The target was a GNAT family N-acetyltransferase with the sequence: MEFSVRFLNETDYDVLCQWWKAFRWTAPPRDFLPENGTGGMMVHKDGVNIVAGFIYFTNSAIAWSEFIISNFDYKDKDRKEAIKILIYELNELAKRKGSKYIYTVVKNQNLKKIYQEMGYANGSVKVDEMVLVL

The starting design was a 73-residue minibinder: NSISDEEFLEQQQKVMSEILDNVDEDKLDEALDKVKVAFDKLDEAIEKNGGISEEIIAQFERELQEVVEQVLN

Predicted starting complex, target first:
Amino acid sequence: MEFSVRFLNETDYDVLCQWWKAFRWTAPPRDFLPENGTGGMMVHKDGVNIVAGFIYFTNSAIAWSEFIISNFDYKDKDRKEAIKILIYELNELAKRKGSKYIYTVVKNQNLKKIYQEMGYANGSVKVDEMVLVL
Amino acid sequence: NSISDEEFLEQQQKVMSEILDNVDEDKLDEALDKVKVAFDKLDEAIEKNGGISEEIIAQFERELQEVVEQVLN
Repeated sequence: MEFSVRFLNETDYDVLCQWWKAFRWTAPPRDFLPENGTGGMMVHKDGVNIVAGFIYFTNSAIAWSEFIISNFDYKDKDRKEAIKILIYELNELAKRKGSKYIYTVVKNQNLKKIYQEMGYANGSVKVDEMVLVL
Repeated sequence: NSISDEEFLEQQQKVMSEILDNVDEDKLDEALDKVKVAFDKLDEAIEKNGGISEEIIAQFERELQEVVEQVLN
């Protein structure tokens, strides 16, 4: 049984909304997301979607990896490996697109540990996320 | 005093964050299964009652404390 990776398509957003809802998280609107909800990748195995994430490219050397979400009901005990594959593939995509740095904001310690295992170093720590509605 | 739907959702999110911060990776899937049972019971209770209540919130807090104790110990 091997993991496969694909780009997101237009039907994935509704699936991801179910995953966000299961975690009790508010789903981001499509227009928050790169490519209106398709600017990311999905890891799947044996016809089961496991984890997805998005990447924002910028007009600079930096890309941002964001909105990682996994299938709440996934049971094969290899969720972490699937997340690592996703992060690796998003990193490689950014590299192919010419980014020099990839940034993320992590919201929990288990995900932070995974990024550290993938070679991410701390950026800013003890910062606040701010938002303004325009 | 009751809390708003939005405030109660924030409590649910805080619980999820506690699990994601503290549960060992090798126990994470089991922890998520247990918390799903608690969330499903909560959703069912809210539907039957036609909204949140202090009794529903207290029940959720007790069940969730049990889940946290089971998965962290």

Every structure and effect reported here came from computational prediction, not from measurement.

Under the binder substitutions L9H, Q13S and E54D, the interface was predicted to become stronger. In helix 1, L9 had only grazed target R24, whereas H9 packed against target W25. S13 gave up packing on R24 but kept the hydrogen bond to its backbone, and position 54 made no steady contact. The new ring contact may have helped, although the substitutions were not tested separately. This mutant became the template, the design on which further substitutions were made.

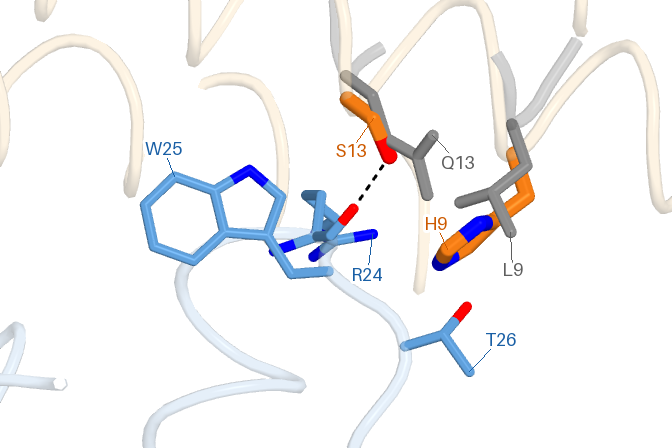
Q13S and L9H near target R24, W25 and T26, with old side chains in gray, new ones in orange and target residues in blue. Throughout, dashed lines are the polar contacts of just the one model drawn; the description keeps to bonds found in a majority of the models.

Following K36L in helix 2, the binder was predicted to bind much less tightly than the template. Leucine packed on target F72 as lysine had, while binder H9 lost its contact with target W25. Lysine's charge may have suited the nearby target D73, but the contacts did not clearly explain so large a loss. The template was kept.

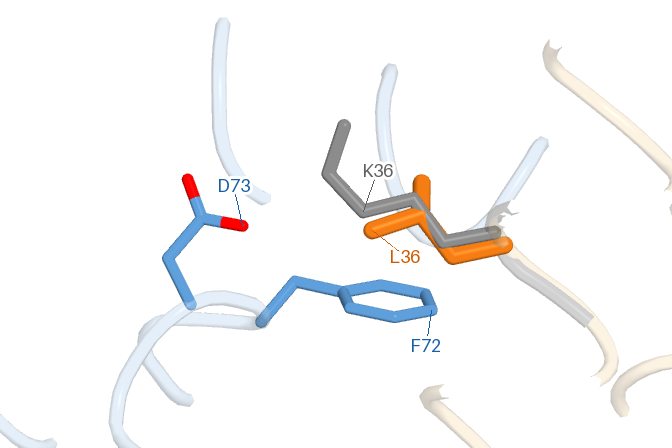
K36L beside target F72 and D73.

Introducing S13N and D29T lowered predicted binding, and neither was kept. N13 preserved the hydrogen bond to the backbone of target R24. In helix 2, D29 had formed a salt bridge with target R79, but the neutral T29 packed on target K75 instead. Binder M16 also shifted from target W25 to R24. These changes may have outweighed a new salt bridge between binder K36 and target D73.

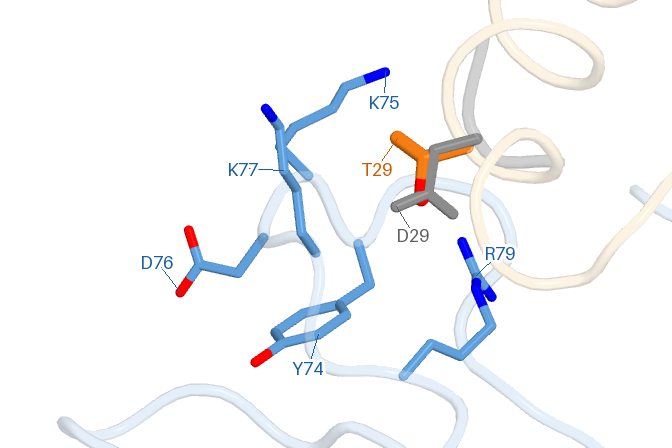
D29T near target K75, K77 and R79.

With M16Q, D29F and K36D, the modelled interface became far weaker, and the template stood. The mutant could not be placed reliably on the target. In the template, M16 of helix 1 lay against target F23, W25 and F72, an aromatic patch likely to suit methionine better than polar glutamine. The other substitutions removed the charge that paired with target R79 and reversed the charge beside target F72.

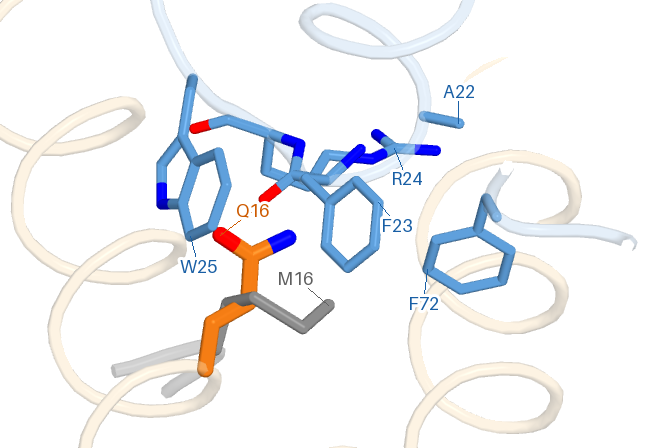
M16Q, laid onto the template's pose, with target F23, W25 and F72.

After E25D and F39N, both in helix 2, the binder was expected to bind much less tightly, so the pair was dropped. E25 had packed on target K80. The shorter D25 formed salt bridges with target K80 and K113 but also came close to the like charge of target E117. N39 still packed on target R24 and added a backbone hydrogen bond. Charge repulsion or loss of the phenyl ring may have offset the added polar contacts.

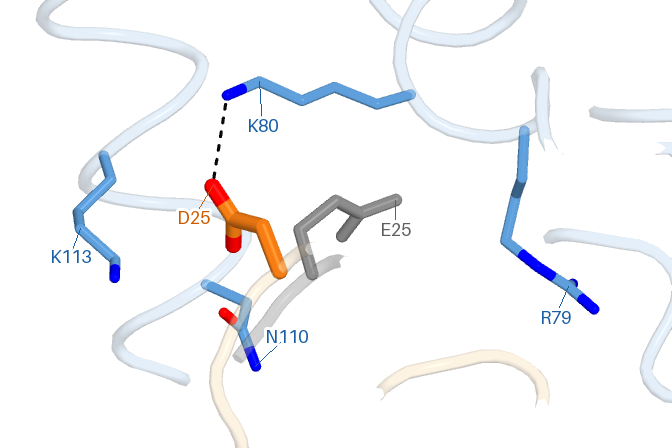
E25D near target R79, K80 and K113.

Combining M16Q, L28K and L42A sharply lowered predicted binding, and the mutant was set aside. No dependable binding position emerged. L28 and L42 of helix 2 had only brushed target R79 and R24, respectively, so the well-packed M16 was the likeliest source of the loss. Both mutants carrying M16Q behaved this way, though neither isolated it.

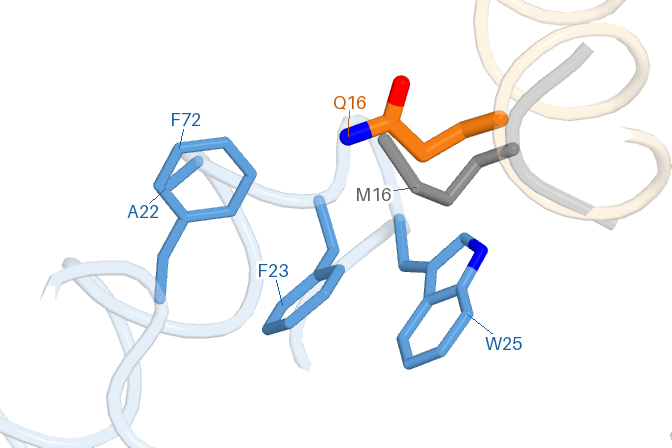
M16Q with target A22, F23, W25 and F72.

Under I3E, H9L and S13R, the interface was predicted to become far weaker, and the template was unchanged. Position 3, in a loop, made no steady contact as either residue. L9 lost the packing of histidine on target W25. R13 scarcely reached target R24 and lacked serine's hydrogen bond to its backbone, perhaps because one arginine was poorly accommodated beside another.

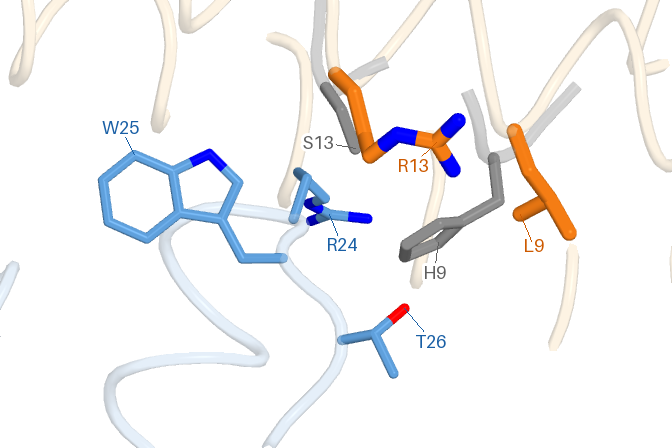
S13R and H9L near target R24, W25 and T26.

Following S13W and F39W, the binder was predicted to bind less tightly, and neither was retained. W13 traded the backbone hydrogen bond for packing on target R24 and W25, while W39 packed on R24 as phenylalanine had. Binder M16 lost contact with target W25 and F72, which suggested that the added bulk had moved it off the aromatic patch.

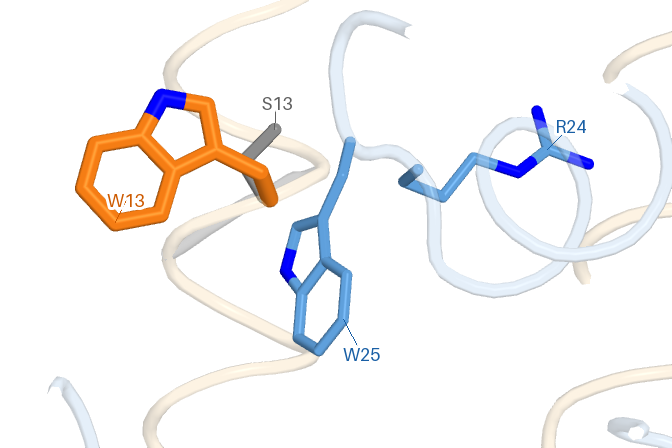
S13W beside target R24 and W25.

Introducing S17D raised predicted binding. This helix 1 serine had made only marginal contact with target W25, whereas aspartate formed a hydrogen bond to it. A carboxylate is a good acceptor and reaches slightly farther than a serine hydroxyl, which probably accounted for the gain. The mutant became the new template.

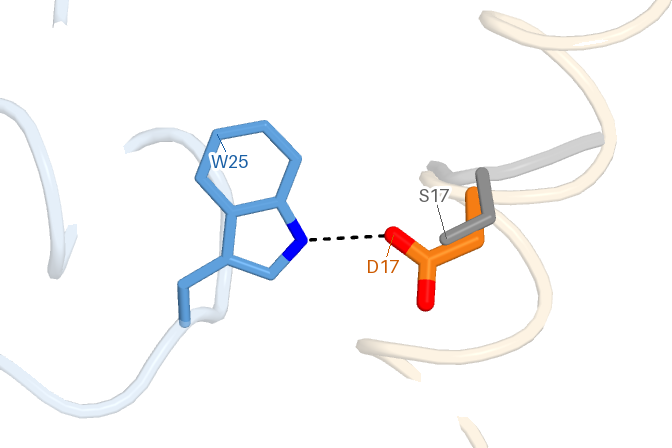
S17D beside target W25.

With L20M and L32G, the modelled interface became weaker, and the template was kept. In helix 1, M20 reproduced leucine's packing on target W25 and N108 and its backbone hydrogen bond to target N110. In helix 2, L32 had packed on target F23 and F72, but glycine hardly touched F72. Binder M16 also lost target W25, and binder D29 its salt bridge. Glycine, which lacks a side chain and destabilizes helices, was the more plausible cause.

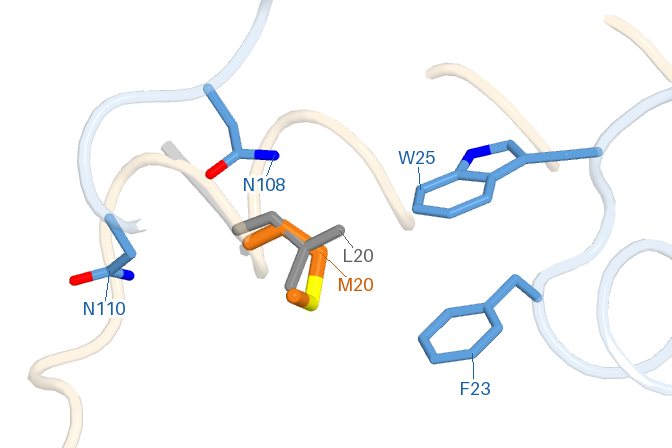
L20M among target F23, W25, N108 and N110.

After H9L and Q12M, the binder was expected to bind far less tightly, so both were discarded. L9 again failed to replace the contact of histidine with target W25. Q12 of helix 1 had both packed on and hydrogen-bonded to target R24, whereas the nonpolar M12 only grazed it. Two neighboring anchors were thus lost together.

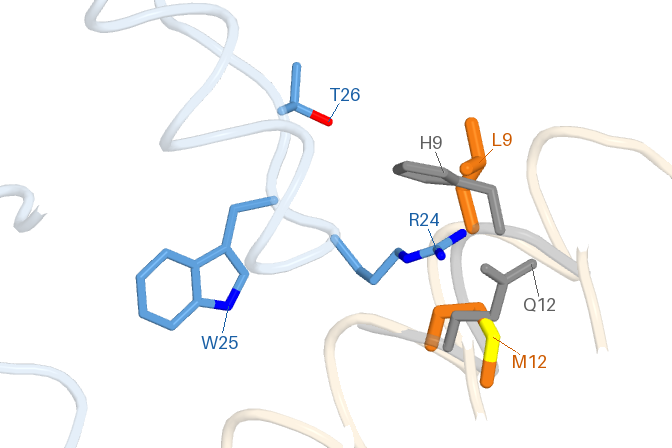
H9L and Q12M near target R24, W25 and T26.

Introducing L64I and V68K increased predicted binding, and this mutant became the template. Both positions lay in helix 3 and had no steady target contact before or after. Binder D21 gained packing on target N108, so the effect may have been indirect, but the contacts offered no clear explanation.

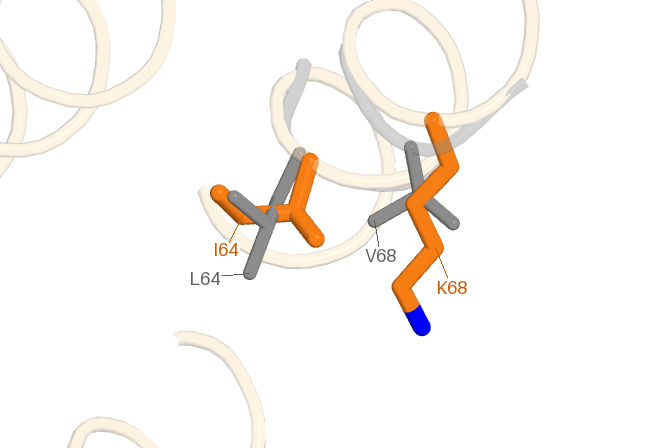
L64I and V68K, with no target residue close enough to be drawn.

Under L32V and D43P, the interface was predicted to become much weaker, and the template stood. V32 still packed on target F72. P43 lost the salt bridge that aspartate had made with target R24, and binder D21 no longer packed on target N108. Proline, which cannot donate a backbone hydrogen bond, may also have distorted helix 2.

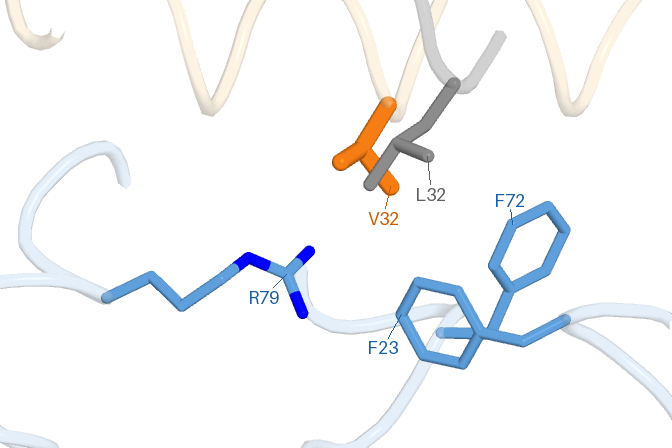
L32V near target F23, F72 and R79.

Following I57V, the binder was predicted to bind about as tightly as the template. Neither side chain at this helix 3 position made steady contact with the target, consistent with a missing methyl group mattering little. The substitution was not carried forward.

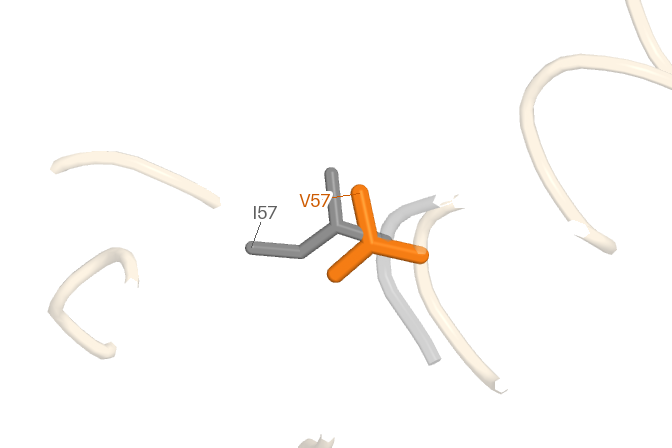
I57V, with no target residue within drawing range.

Combining S13Y, D21E and F39L greatly lowered predicted binding, and none was kept. D21 of helix 1 had packed on target N108 and Q109 and hydrogen-bonded to the Q109 backbone. The longer E21 made only glancing contact with target K107 and Q109. Y13, like tryptophan earlier, exchanged its hydrogen bond for packing on target R24 and W25, while L39 still packed on R24. A new salt bridge from binder D17 to target K107 apparently did not make up for these changes.

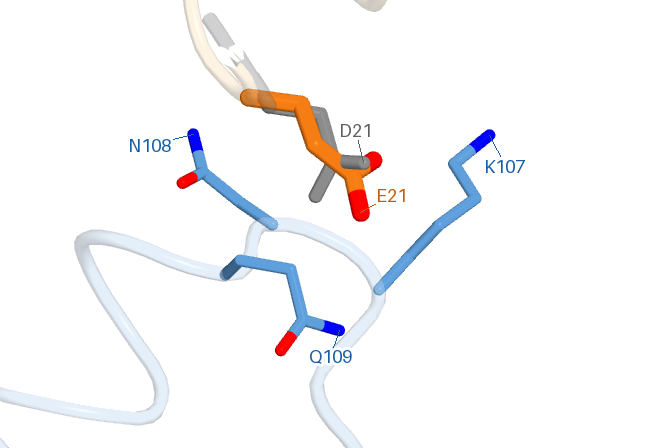
D21E near target K107, N108 and Q109.

With V37A and I57V, the modelled interface became neither clearly stronger nor weaker. These positions, in helices 2 and 3, had no steady target contact, and trimming them seemed to be tolerated. The template was unchanged.

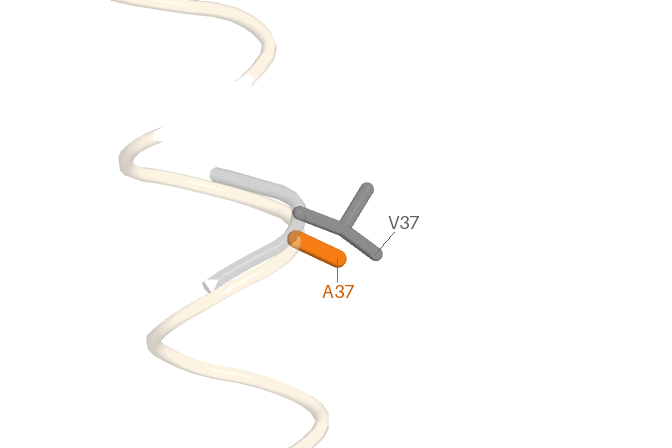
V37A, with no target residue near enough to be shown.

After E6A, the binder was expected to bind about as tightly as before. Neither glutamate nor alanine at this early helix 1 position engaged the target steadily, so the charge appeared dispensable. The template was retained.

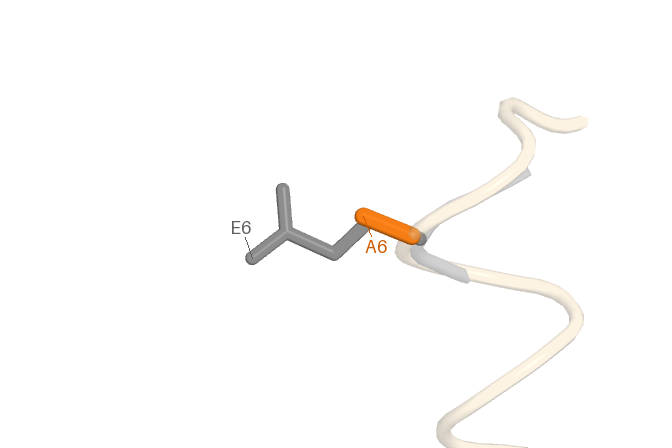
E6A, with no target residue close enough to be drawn.

Introducing L20A, L32F and F39A lowered predicted binding, and the mutant was dropped. L20 had packed on target F23 and W25, whereas A20 packed only on target N108, keeping the backbone hydrogen bond to target N110. F32 added target F23 to its contact with F72, but binder M16 lost F72. A39 remained against target R24. The larger ring at position 32 probably could not compensate for two shortened hydrophobic side chains.

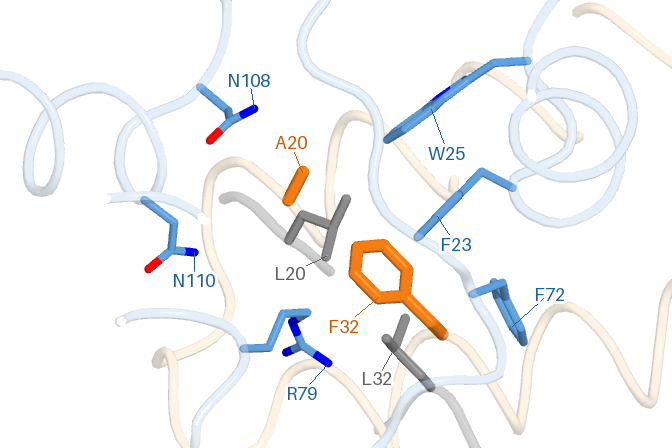
L20A and L32F among target F23, W25, F72 and N108.

Under H9Y, L28E and L32F, the interface was predicted to become weaker, and the template was kept. Y9 packed on target R24 and W25 and hydrogen-bonded to the W25 backbone. E28 turned a marginal contact with target R79 into a salt bridge, and F32 packed on target F23 and R79 as well as F72. Every altered position gained contacts, so these did not explain the decline.

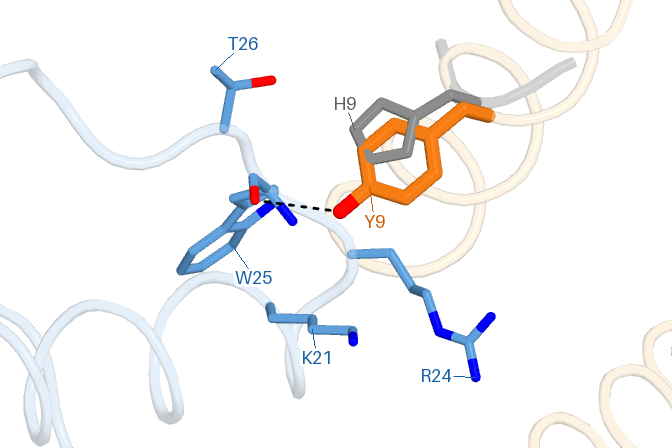
H9Y near target R24, W25 and T26.

The best design carried L9H, Q13S, S17D, E54D, L64I and V68K. It had a confidently modelled interface and was predicted to bind far better than the starting design: NSISDEEFHEQQSKVMDEILDNVDEDKLDEALDKVKVAFDKLDEAIEKNGGISDEIIAQFEREIQEVKEQVLN

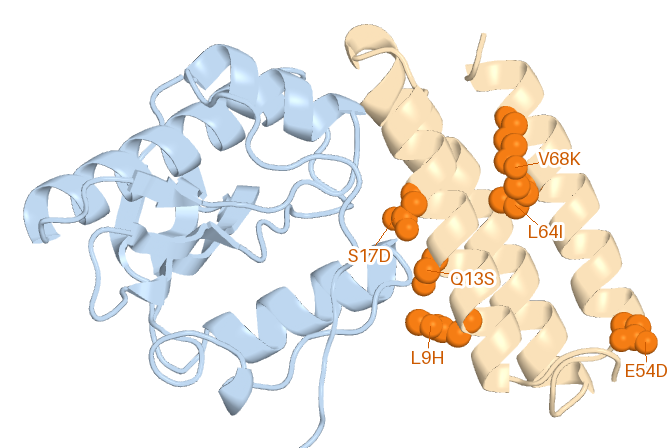
The final complex, with the target in pale blue, the binder in pale orange and side chains that differ from the start as orange spheres.

The predictions favored a binder that covered target F23, W25 and F72 with medium-sized hydrophobic side chains, namely M16, L20 and L32, with K36 also against F72. Around target R24 and W25, they favored histidine at binder position 9, a hydrogen-bonding glutamine at 12, a small serine at 13, aspartate at 17 and phenylalanine at 39. Binder D21 fitted against target N108 and Q109, and the backbone at binder positions 20 and 23 bonded to target N110. Along helix 2, the acidic E25, D29, D33 and D43 paired with target K80, R79, K75 and R24, respectively.

The predictions disfavored leucine at binder positions 9 and 36, glutamine at 16, bulky residues at 13, altered acid length at 21 or 25, and glycine or proline in helix 2, whereas smaller residues at 6, 37 and 57 were tolerated. Of the preferences, only those for D17 and K36 rested on single substitutions; the rest were inferred from combined mutants or modelled contacts.